# Mutating a minibinder against a Smittium culicis YCII-related protein

The target is a YCII-related domain-containing protein from Smittium culicis.

Target sequence: MTVKNPTKFLVYIENKRDQKAIQALNVIREQHLVSAKNAQKNDIISLRSEMLDKNGKVIANSFVCFLESVEEIKSFLTRDIYYKMGVWDFNTLKITEI

Starting minibinder: MSRKERIEKALKEHGFEPEGALVYVRSPDDPELKLVIVFKAKEFNAEGLAKYFDFAEKLKDVIEKIELLPEEERLRFIVPKEGAEALEEALKAL

Predicted complex (target, then binder):
Amino acid sequence: MTVKNPTKFLVYIENKRDQKAIQALNVIREQHLVSAKNAQKNDIISLRSEMLDKNGKVIANSFVCFLESVEEIKSFLTRDIYYKMGVWDFNTLKITEI
Amino acid sequence: MSRKERIEKALKEHGFEPEGALVYVRSPDDPELKLVIVFKAKEFNAEGLAKYFDFAEKLKDVIEKIELLPEEERLRFIVPKEGAEALEEALKAL
């Protein structure tokens, strides 16, 4: 059996800017953080981060992801409440191997 | 040399020089002091952030979170106060 260094991806995704998405974010952020912390405990992701504007509002997320492919990462993201509730702008999604 | 100064030196030796001195901060929403490490950064996109996240992932057991502040051209590593010794040890091991 061979131990292989896990493939690492940087995931970057911006929030939608409209008022409806902002309001959804304010309601559900704590639920997202619980699921993100669980994913971190299970070694699916690490280093969850929030990008903040000058007023302290969260406008994007980044994190390191250890899933094996872009397709698996997209599947993971589409199960997140930020996707389901329209917080994330999937047109901005970038997945970069690091 | 203080622990903060040793951490600053180690970060610089890995190519990640902090902007200014490391500081302990307490926010109104969190009673715990945090060691805050500030970096000047300009490109807040996947390409520009990759080196910081690759580096920080090697310190993932010590770093509580990363804050990204594009309008200020800064990013911050947030470390629990009681994690400062572990951060120094992790940096030595890299």
């Amino acid at each position: 059996m061979t131990v292989k260094n896990p493939t690492k991806f940087l995931v970057y995704i911006e929030n939608k800017r409209d008022q409806k998405a902002i309001q959804a974010l304010n309601v559900i952020r704590e639920q997202h953080l619980v699921s993100a912390k669980n994913a971190q405990k299970n070694d699916i992701i690490s280093l969850r981060s929030e990008m903040l504007d000058k007023n302290g509002k969260v406008i994007a997320n980044s994190f390191v992801c250890f899933l094996e492919s872009v397709e698996e990462i997209k599947s993971f993201l589409t199960r997140d409440i930020y996707y389901k509730m329209g917080v994330w702008d999937f047109n901005t999604l970038k997945i970069t191997e690091i | 040399m203080s622990r903060k100064e040793r951490i600053e030196k180690a970060l610089k030796e890995h190519g990640f020089e902090p902007e200014g001195a490391l500081v302990y901060v307490r926010s109104p929403d969190d009673p715990e002091l945090k060691l805050v490490i500030v970096f000047k950064a300009k490109e807040f996109n996947a390409e520009g952030l990759a080196k910081y996240f690759d580096f920080a992932e090697k310190l993932k057991d010590v770093i509580e979170k990363i804050e990204l502040l594009p309008e200020e051209e800064r990013l911050r590593f947030i470390v629990p106060k009681e994690g400062a010794e572990a951060l120094e040890e992790a940096l030595k091991a890299l």

All structures and binding changes here are a computational model's predictions, not measurements.

## 1. Positions 44, 53 and 71

The binder gets methionine in place of Phe44, leucine in place of Phe53 and isoleucine in place of Glu71. Phe44, in a loop, rests on target Met51. Phe53, on helix 2, covers target Leu10, Ser49, Ser62 and Val64, while loop residue Glu71 lies against target Asp53 and Lys54, hydrogen-bonding to the latter's backbone.

Computed binding drops sharply, and the starting design remains the running best. With no reliable pose, the mutations' effects cannot be separated.

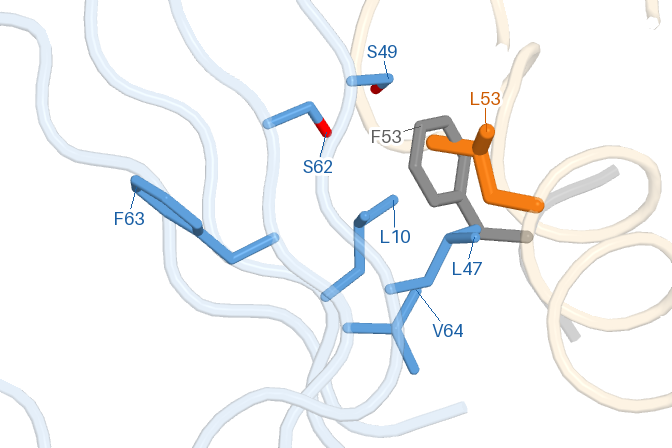
Leucine in place of binder Phe53 near target Leu10, Ser49, Ser62 and Val64, with the old side chain gray, the new orange and the target blue. In every panel, a dashed line is a polar contact in that particular model; some don't hold up in repeat predictions, and the text doesn't count them.

## 2. Positions 53 and 56

This mutant has tyrosine in place of Phe53 and methionine in place of Ala56, a helix 2 residue touching target Leu47.

It scores below the running best. Met56 still meets Leu47. Tyr53 reaches target Leu10, Leu47 and Val64 but leaves both serines, and binder Asp54 loses its salt bridge to target Lys8. Binder Lys65 pairs with target Glu50, though like charges approach nearby. The added bulk may shift the helix.

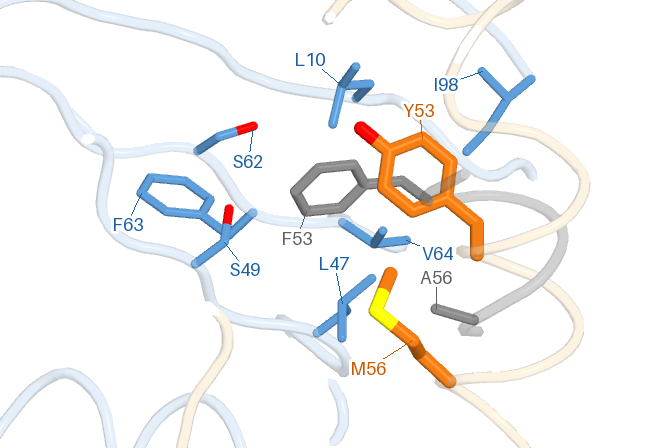
Tyrosine and methionine at binder positions 53 and 56, with target Leu10, Leu47 and Val64.

## 3. Positions 49, 53 and 67

Here the binder carries glutamate in place of Leu49, tryptophan in place of Phe53 and alanine in place of Glu67. Leu49, on helix 2, grazes target Leu10, Tyr12 and Ser62; Glu67, on strand 3, brushes target Glu50.

The mutant is far less likely to bind, by the model, which cannot place it confidently. A charge and a larger ring beside hydrophobic target Leu10 could each be costly.

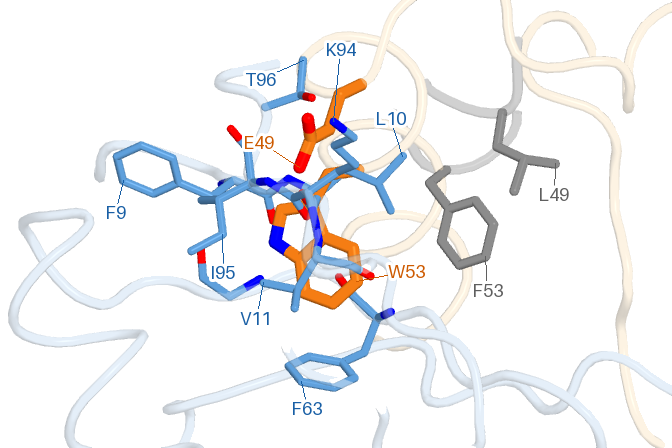
Tryptophan and glutamate at binder positions 53 and 49, overlaid on the earlier pose near target Leu10 and Thr96.

## 4. Positions 57 and 70

The mutations are lysine in place of Glu57 and aspartate in place of Pro70. From helix 2, Glu57 salt-bridges to target Lys8 and touches Leu47 and Phe66. Loop residue Pro70 sits on target Met51.

The modelled interface deteriorates badly, leaving no dependable pose. Lysine would face a like charge in target Lys8, and aspartate would put a charge against a greasy methionine.

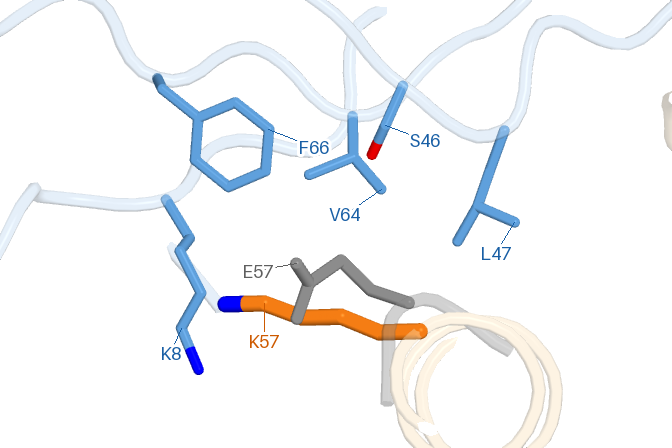
Lysine in place of binder Glu57, with target Lys8, Leu47 and Phe66.

## 5. Positions 53 and 71

Leucine in place of Phe53, the binder's ring over target Leu10 and Val64, now comes with threonine in place of Glu71, its link to target Lys54.

This is a poorer predicted binder. Leu53 keeps Leu10 and Val64 but misses target Ser49 and Ser62, and Thr71 only skims Lys54, without the hydrogen bond. Both side chains seem too small for their jobs, and new contacts with target Thr96 and Arg48 do not compensate.

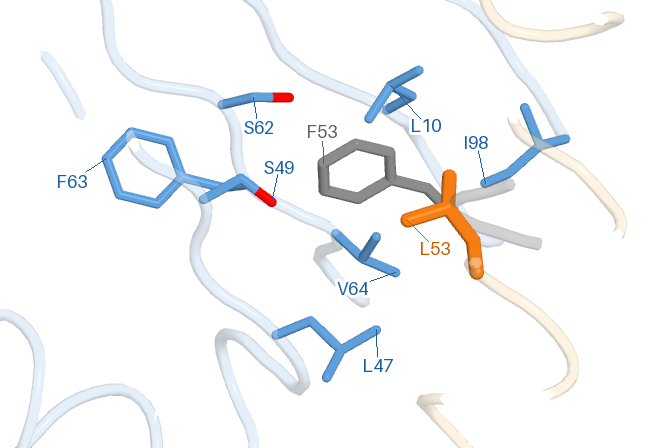
Leucine in place of binder Phe53, beside target Leu10, Ser49, Ser62 and Val64.

## 6. Positions 68 and 71

The binder takes asparagine in place of Leu68 and glutamine in place of Glu71. Leu68, on strand 3, lies over target Ser49 and Met51, and its backbone hydrogen-bonds to target Glu50 and Leu52, pairing the strands.

The mutant scores far below the running best and has no trustworthy pose. Asparagine probably gives up nonpolar cover over the paired strands, though neutralizing Glu71 may also matter.

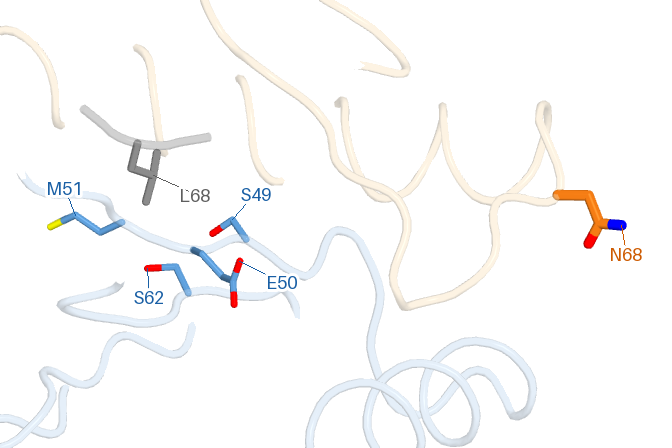
Asparagine in place of binder Leu68, overlaid on the earlier pose by target Ser49 and Met51.

## 7. Positions 49, 57 and 60

Next come asparagine in place of Leu49, tryptophan in place of Glu57 and tryptophan in place of Lys60. Binder Lys60 sits in a loop against target Ser46 and Leu47, near Glu57's salt bridge.

Computed binding falls steeply, and no convincing complex emerges. Tryptophan cannot supply the charge that pairs with target Lys8, and the large rings may crowd each other.

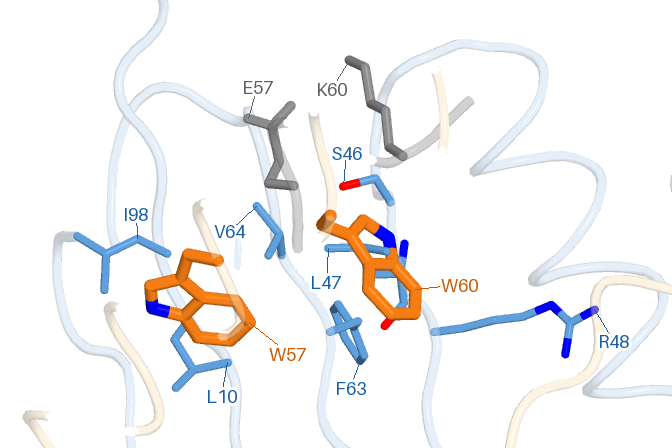
Tryptophans at binder positions 57 and 60, overlaid on the earlier pose near target Ser46 and Leu47.

## 8. Positions 53 and 56

Tryptophan in place of Phe53 is joined by lysine in place of Ala56, the binder's small contact with target Leu47.

The result is a much poorer predicted binder, with an uncertain pose. Both Trp53 mutants fare this way, suggesting an oversized ring, but neither isolates it, and lysine also suits a leucine neighbour poorly.

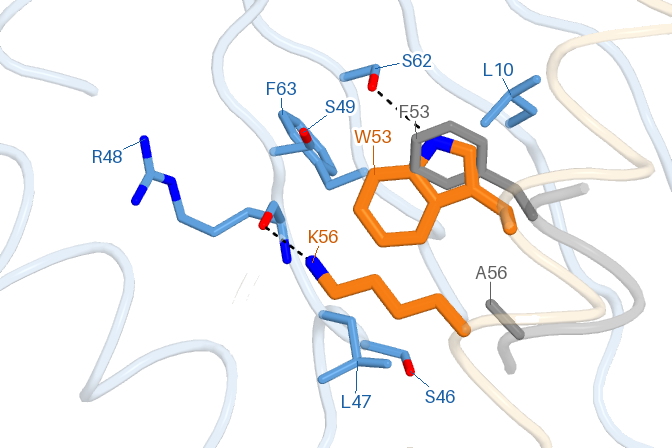
Tryptophan and lysine at binder positions 53 and 56, with target Leu10, Leu47 and Ser49.

## 9. Positions 49, 56 and 71

This mutant combines asparagine in place of Leu49, tyrosine in place of Ala56 and aspartate in place of Glu71. The original residues lie by target Leu10, Leu47 and Lys54, respectively.

By the model it is much less likely to bind, and its placement is unresolved. Aspartate keeps the charge but may fall short of target Lys54's backbone; polarity at 49 and bulk at 56 are also suspects.

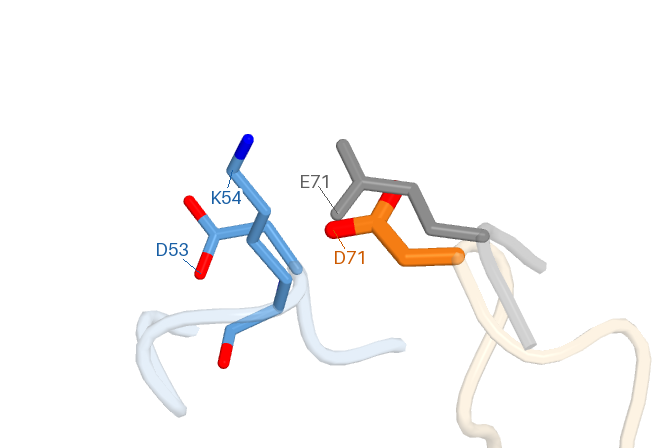
Aspartate in place of binder Glu71, overlaid on the earlier pose beside target Asp53 and Lys54.

## 10. Positions 44, 67 and 70

The binder has leucine in place of Phe44, asparagine in place of Glu67 and isoleucine in place of Pro70. Phe44 and Pro70 both touch target Met51, while Glu67 hardly reaches target Glu50.

Computed binding goes down, and the pose shifts. Ile70 holds Met51 but Leu44 lets go. Asn67 hydrogen-bonds to Glu50 and touches target Leu52. However, binder Glu57 loses its salt bridge and Glu71 its hydrogen bond, which probably outweighs those gains.

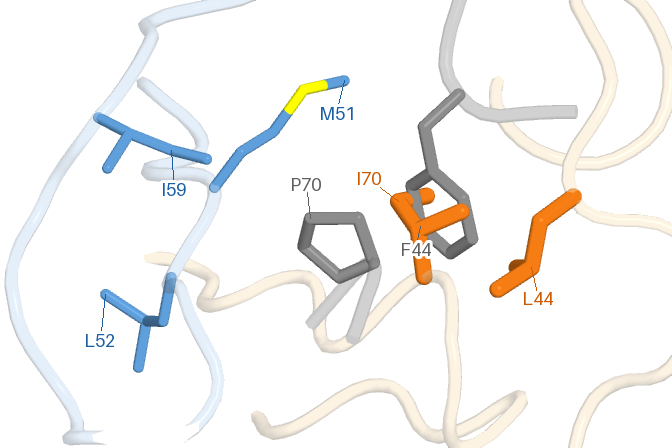
Isoleucine and leucine at binder positions 70 and 44, with target Met51, Leu52 and Ile59.

## 11. Positions 46, 57 and 67

Now there is tryptophan in place of Ala46, tyrosine in place of Glu57 and asparagine in place of Glu67. Binder Ala46, on helix 2, touches target Lys94; the glutamates face target Lys8 and Glu50.

The mutant scores well below the running best, with no settled pose. Again the acid at 57 is gone, and tryptophan may not fit where alanine did.

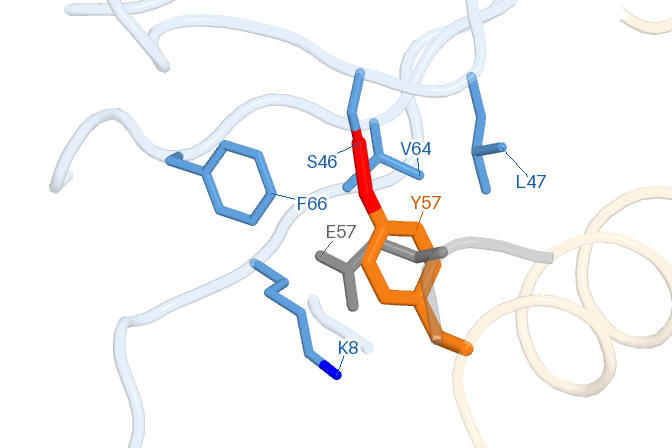
Tyrosine in place of binder Glu57, with target Lys8, Leu47 and Phe66.

## 12. Positions 54 and 66

The mutations are methionine in place of Asp54 and aspartate in place of Ile66. Asp54, on helix 2, salt-bridges to target Lys8 and touches Ile98. Ile66, on strand 3, leans on target Ser49.

The modelled interface deteriorates severely, and no pose is credible. One mutation removes a charge pair, while the other likely buries an unpaired charge, using a residue that forms strands poorly.

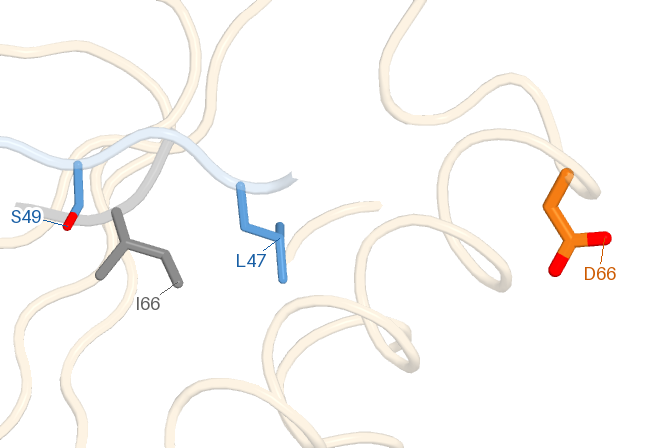
Aspartate in place of binder Ile66, overlaid on the earlier pose near target Leu47 and Ser49.

## 13. Positions 44, 53 and 68

Methionine in place of Phe44 and leucine in place of Phe53 return, with isoleucine in place of Leu68. Between them, these binder residues cover the target from Leu10 across Ser49 to Met51.

The mutant is less likely to bind, by the model. Ile68 keeps the backbone pairing and target Met51 but loses Ser49. Met44 scarcely reaches Met51, and Leu53 touches only target Leu10 and Leu47. Thinner packing seems to outweigh new hydrogen bonds from binder Glu57 and Lys60 to target Ser46.

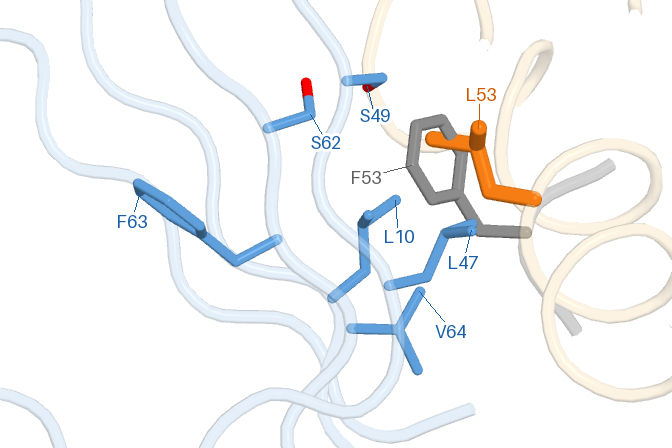
Leucine in place of binder Phe53, among target Leu10, Leu47, Ser49 and Val64.

## 14. Positions 68 and 71

The binder carries glutamate in place of Leu68, which covers target Ser49 and Met51, and arginine in place of Glu71, which meets target Lys54.

It is a far poorer predicted binder that the model cannot position reliably. Glutamate would bring charge into a packed site, and arginine could repel Lys54.

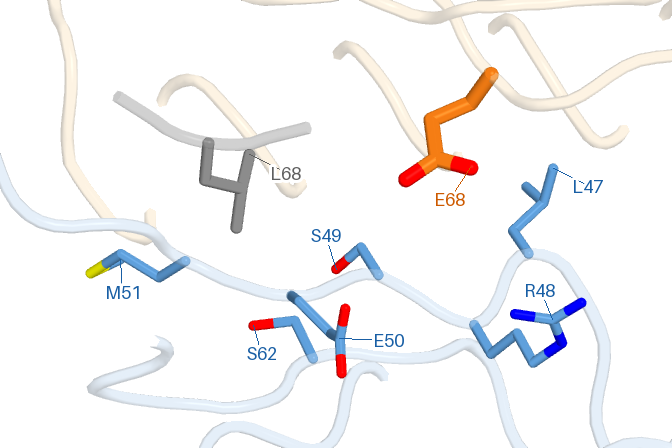
Glutamate in place of binder Leu68, overlaid on the earlier pose by target Ser49, Glu50 and Met51.

## 15. Positions 44, 54 and 66

This mutant has methionine in place of Phe44, glutamine in place of Asp54 and threonine in place of Ile66. The originals contact target Met51, Lys8 and Ser49, respectively.

Computed binding goes down heavily. Thr66 touches target Leu47, hydrogen-bonds to Ser49 and pairs backbones with Arg48 and Glu50. But Met44 and Gln54 make no lasting contact, binder Phe53 leaves target Val64, and binder Glu57 leaves target Phe66. Strand bonds apparently cannot make up for a loosened helix.

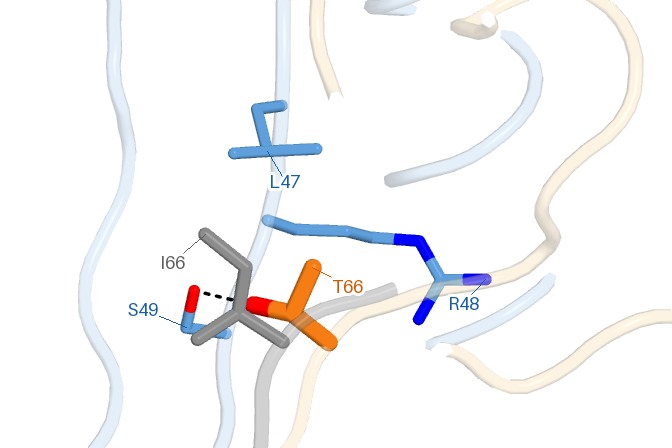
Threonine in place of binder Ile66, with target Leu47, Arg48 and Ser49.

## 16. Positions 68 and 73

The binder gets methionine in place of Leu68, over target Ser49 and Met51, and proline in place of Glu73, a loop residue with no steady target contact.

The modelled interface improves, and this becomes the running best. Met68 keeps the backbone bonds and packing while extending to target Glu50 and Ser62. Its longer, flexible side chain probably fills the space better. Pro73 stays off the target but might stiffen the loop, so the credit may be shared.

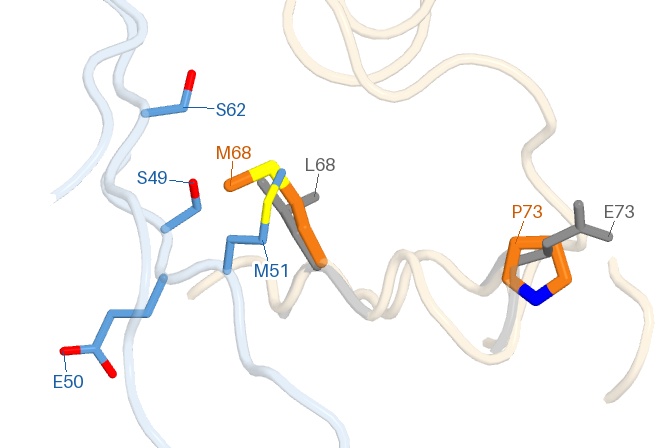
Methionine and proline at binder positions 68 and 73, with target Ser49, Glu50, Met51 and Ser62.

## 17. Positions 40, 46 and 83

Added to that design are proline in place of Lys40, proline in place of Ala46 and leucine in place of Gly83. Ala46 now just grazes target Leu10 and Thr96; the other two, both in loops, have no stable target contact.

The mutant scores above the running best and replaces it. Pro46 settles against target Tyr12 and Lys94, and binder Ile63 gains contact with target Leu47. Proline's compact ring plausibly adds packing. Pro40 and Leu83 remain off the target, so contacts cannot explain any part they play.

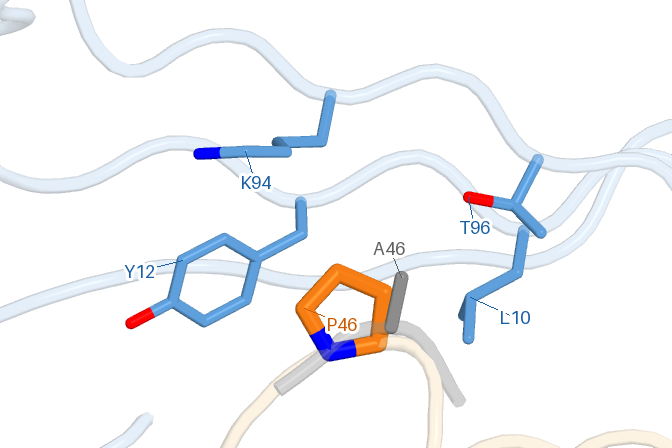
Proline in place of binder Ala46, with target Leu10, Tyr12, Lys94 and Thr96.

## What the target wants

The best design carries Pro40, Pro46, Met68, Pro73 and Leu83. It is a far better predicted binder than the start, with a confidently modelled interface.

Final sequence: MSRKERIEKALKEHGFEPEGALVYVRSPDDPELKLVIVFPAKEFNPEGLAKYFDFAEKLKDVIEKIEMLPEEPRLRFIVPKELAEALEEALKAL

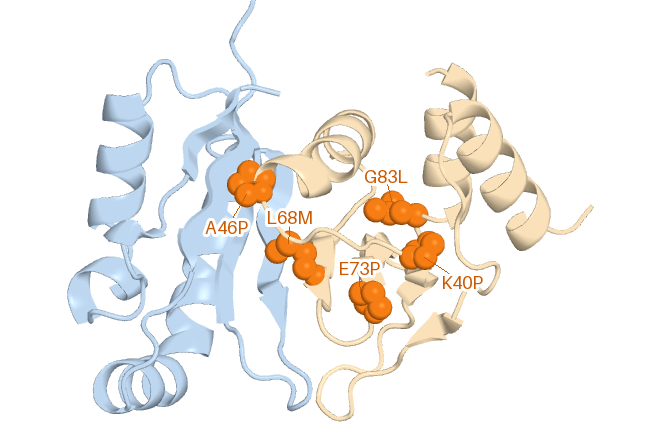
The final complex, with the target pale blue, the binder pale orange and side chains that differ from the start as orange spheres.

The predictions favor a binder strand paired with target Arg48 through Leu52, with nonpolar side chains at binder positions 66 and 68, preferably methionine at 68. Binder Phe44 and Pro70 cover target Met51, and Glu71 reaches the backbone of target Lys54.

On helix 2, they favor phenylalanine at 53 over target Leu10 and Val64, acids at 54 and 57 facing target Lys8, and compact proline at 46 against target Tyr12 and Lys94.

They disfavor resizing binder Phe53, removing those acids, adding bulk at 56, and putting polar residues at 49, 66 or 68. Since every mutant combines mutations, these preferences are inferred from patterns rather than isolated effects.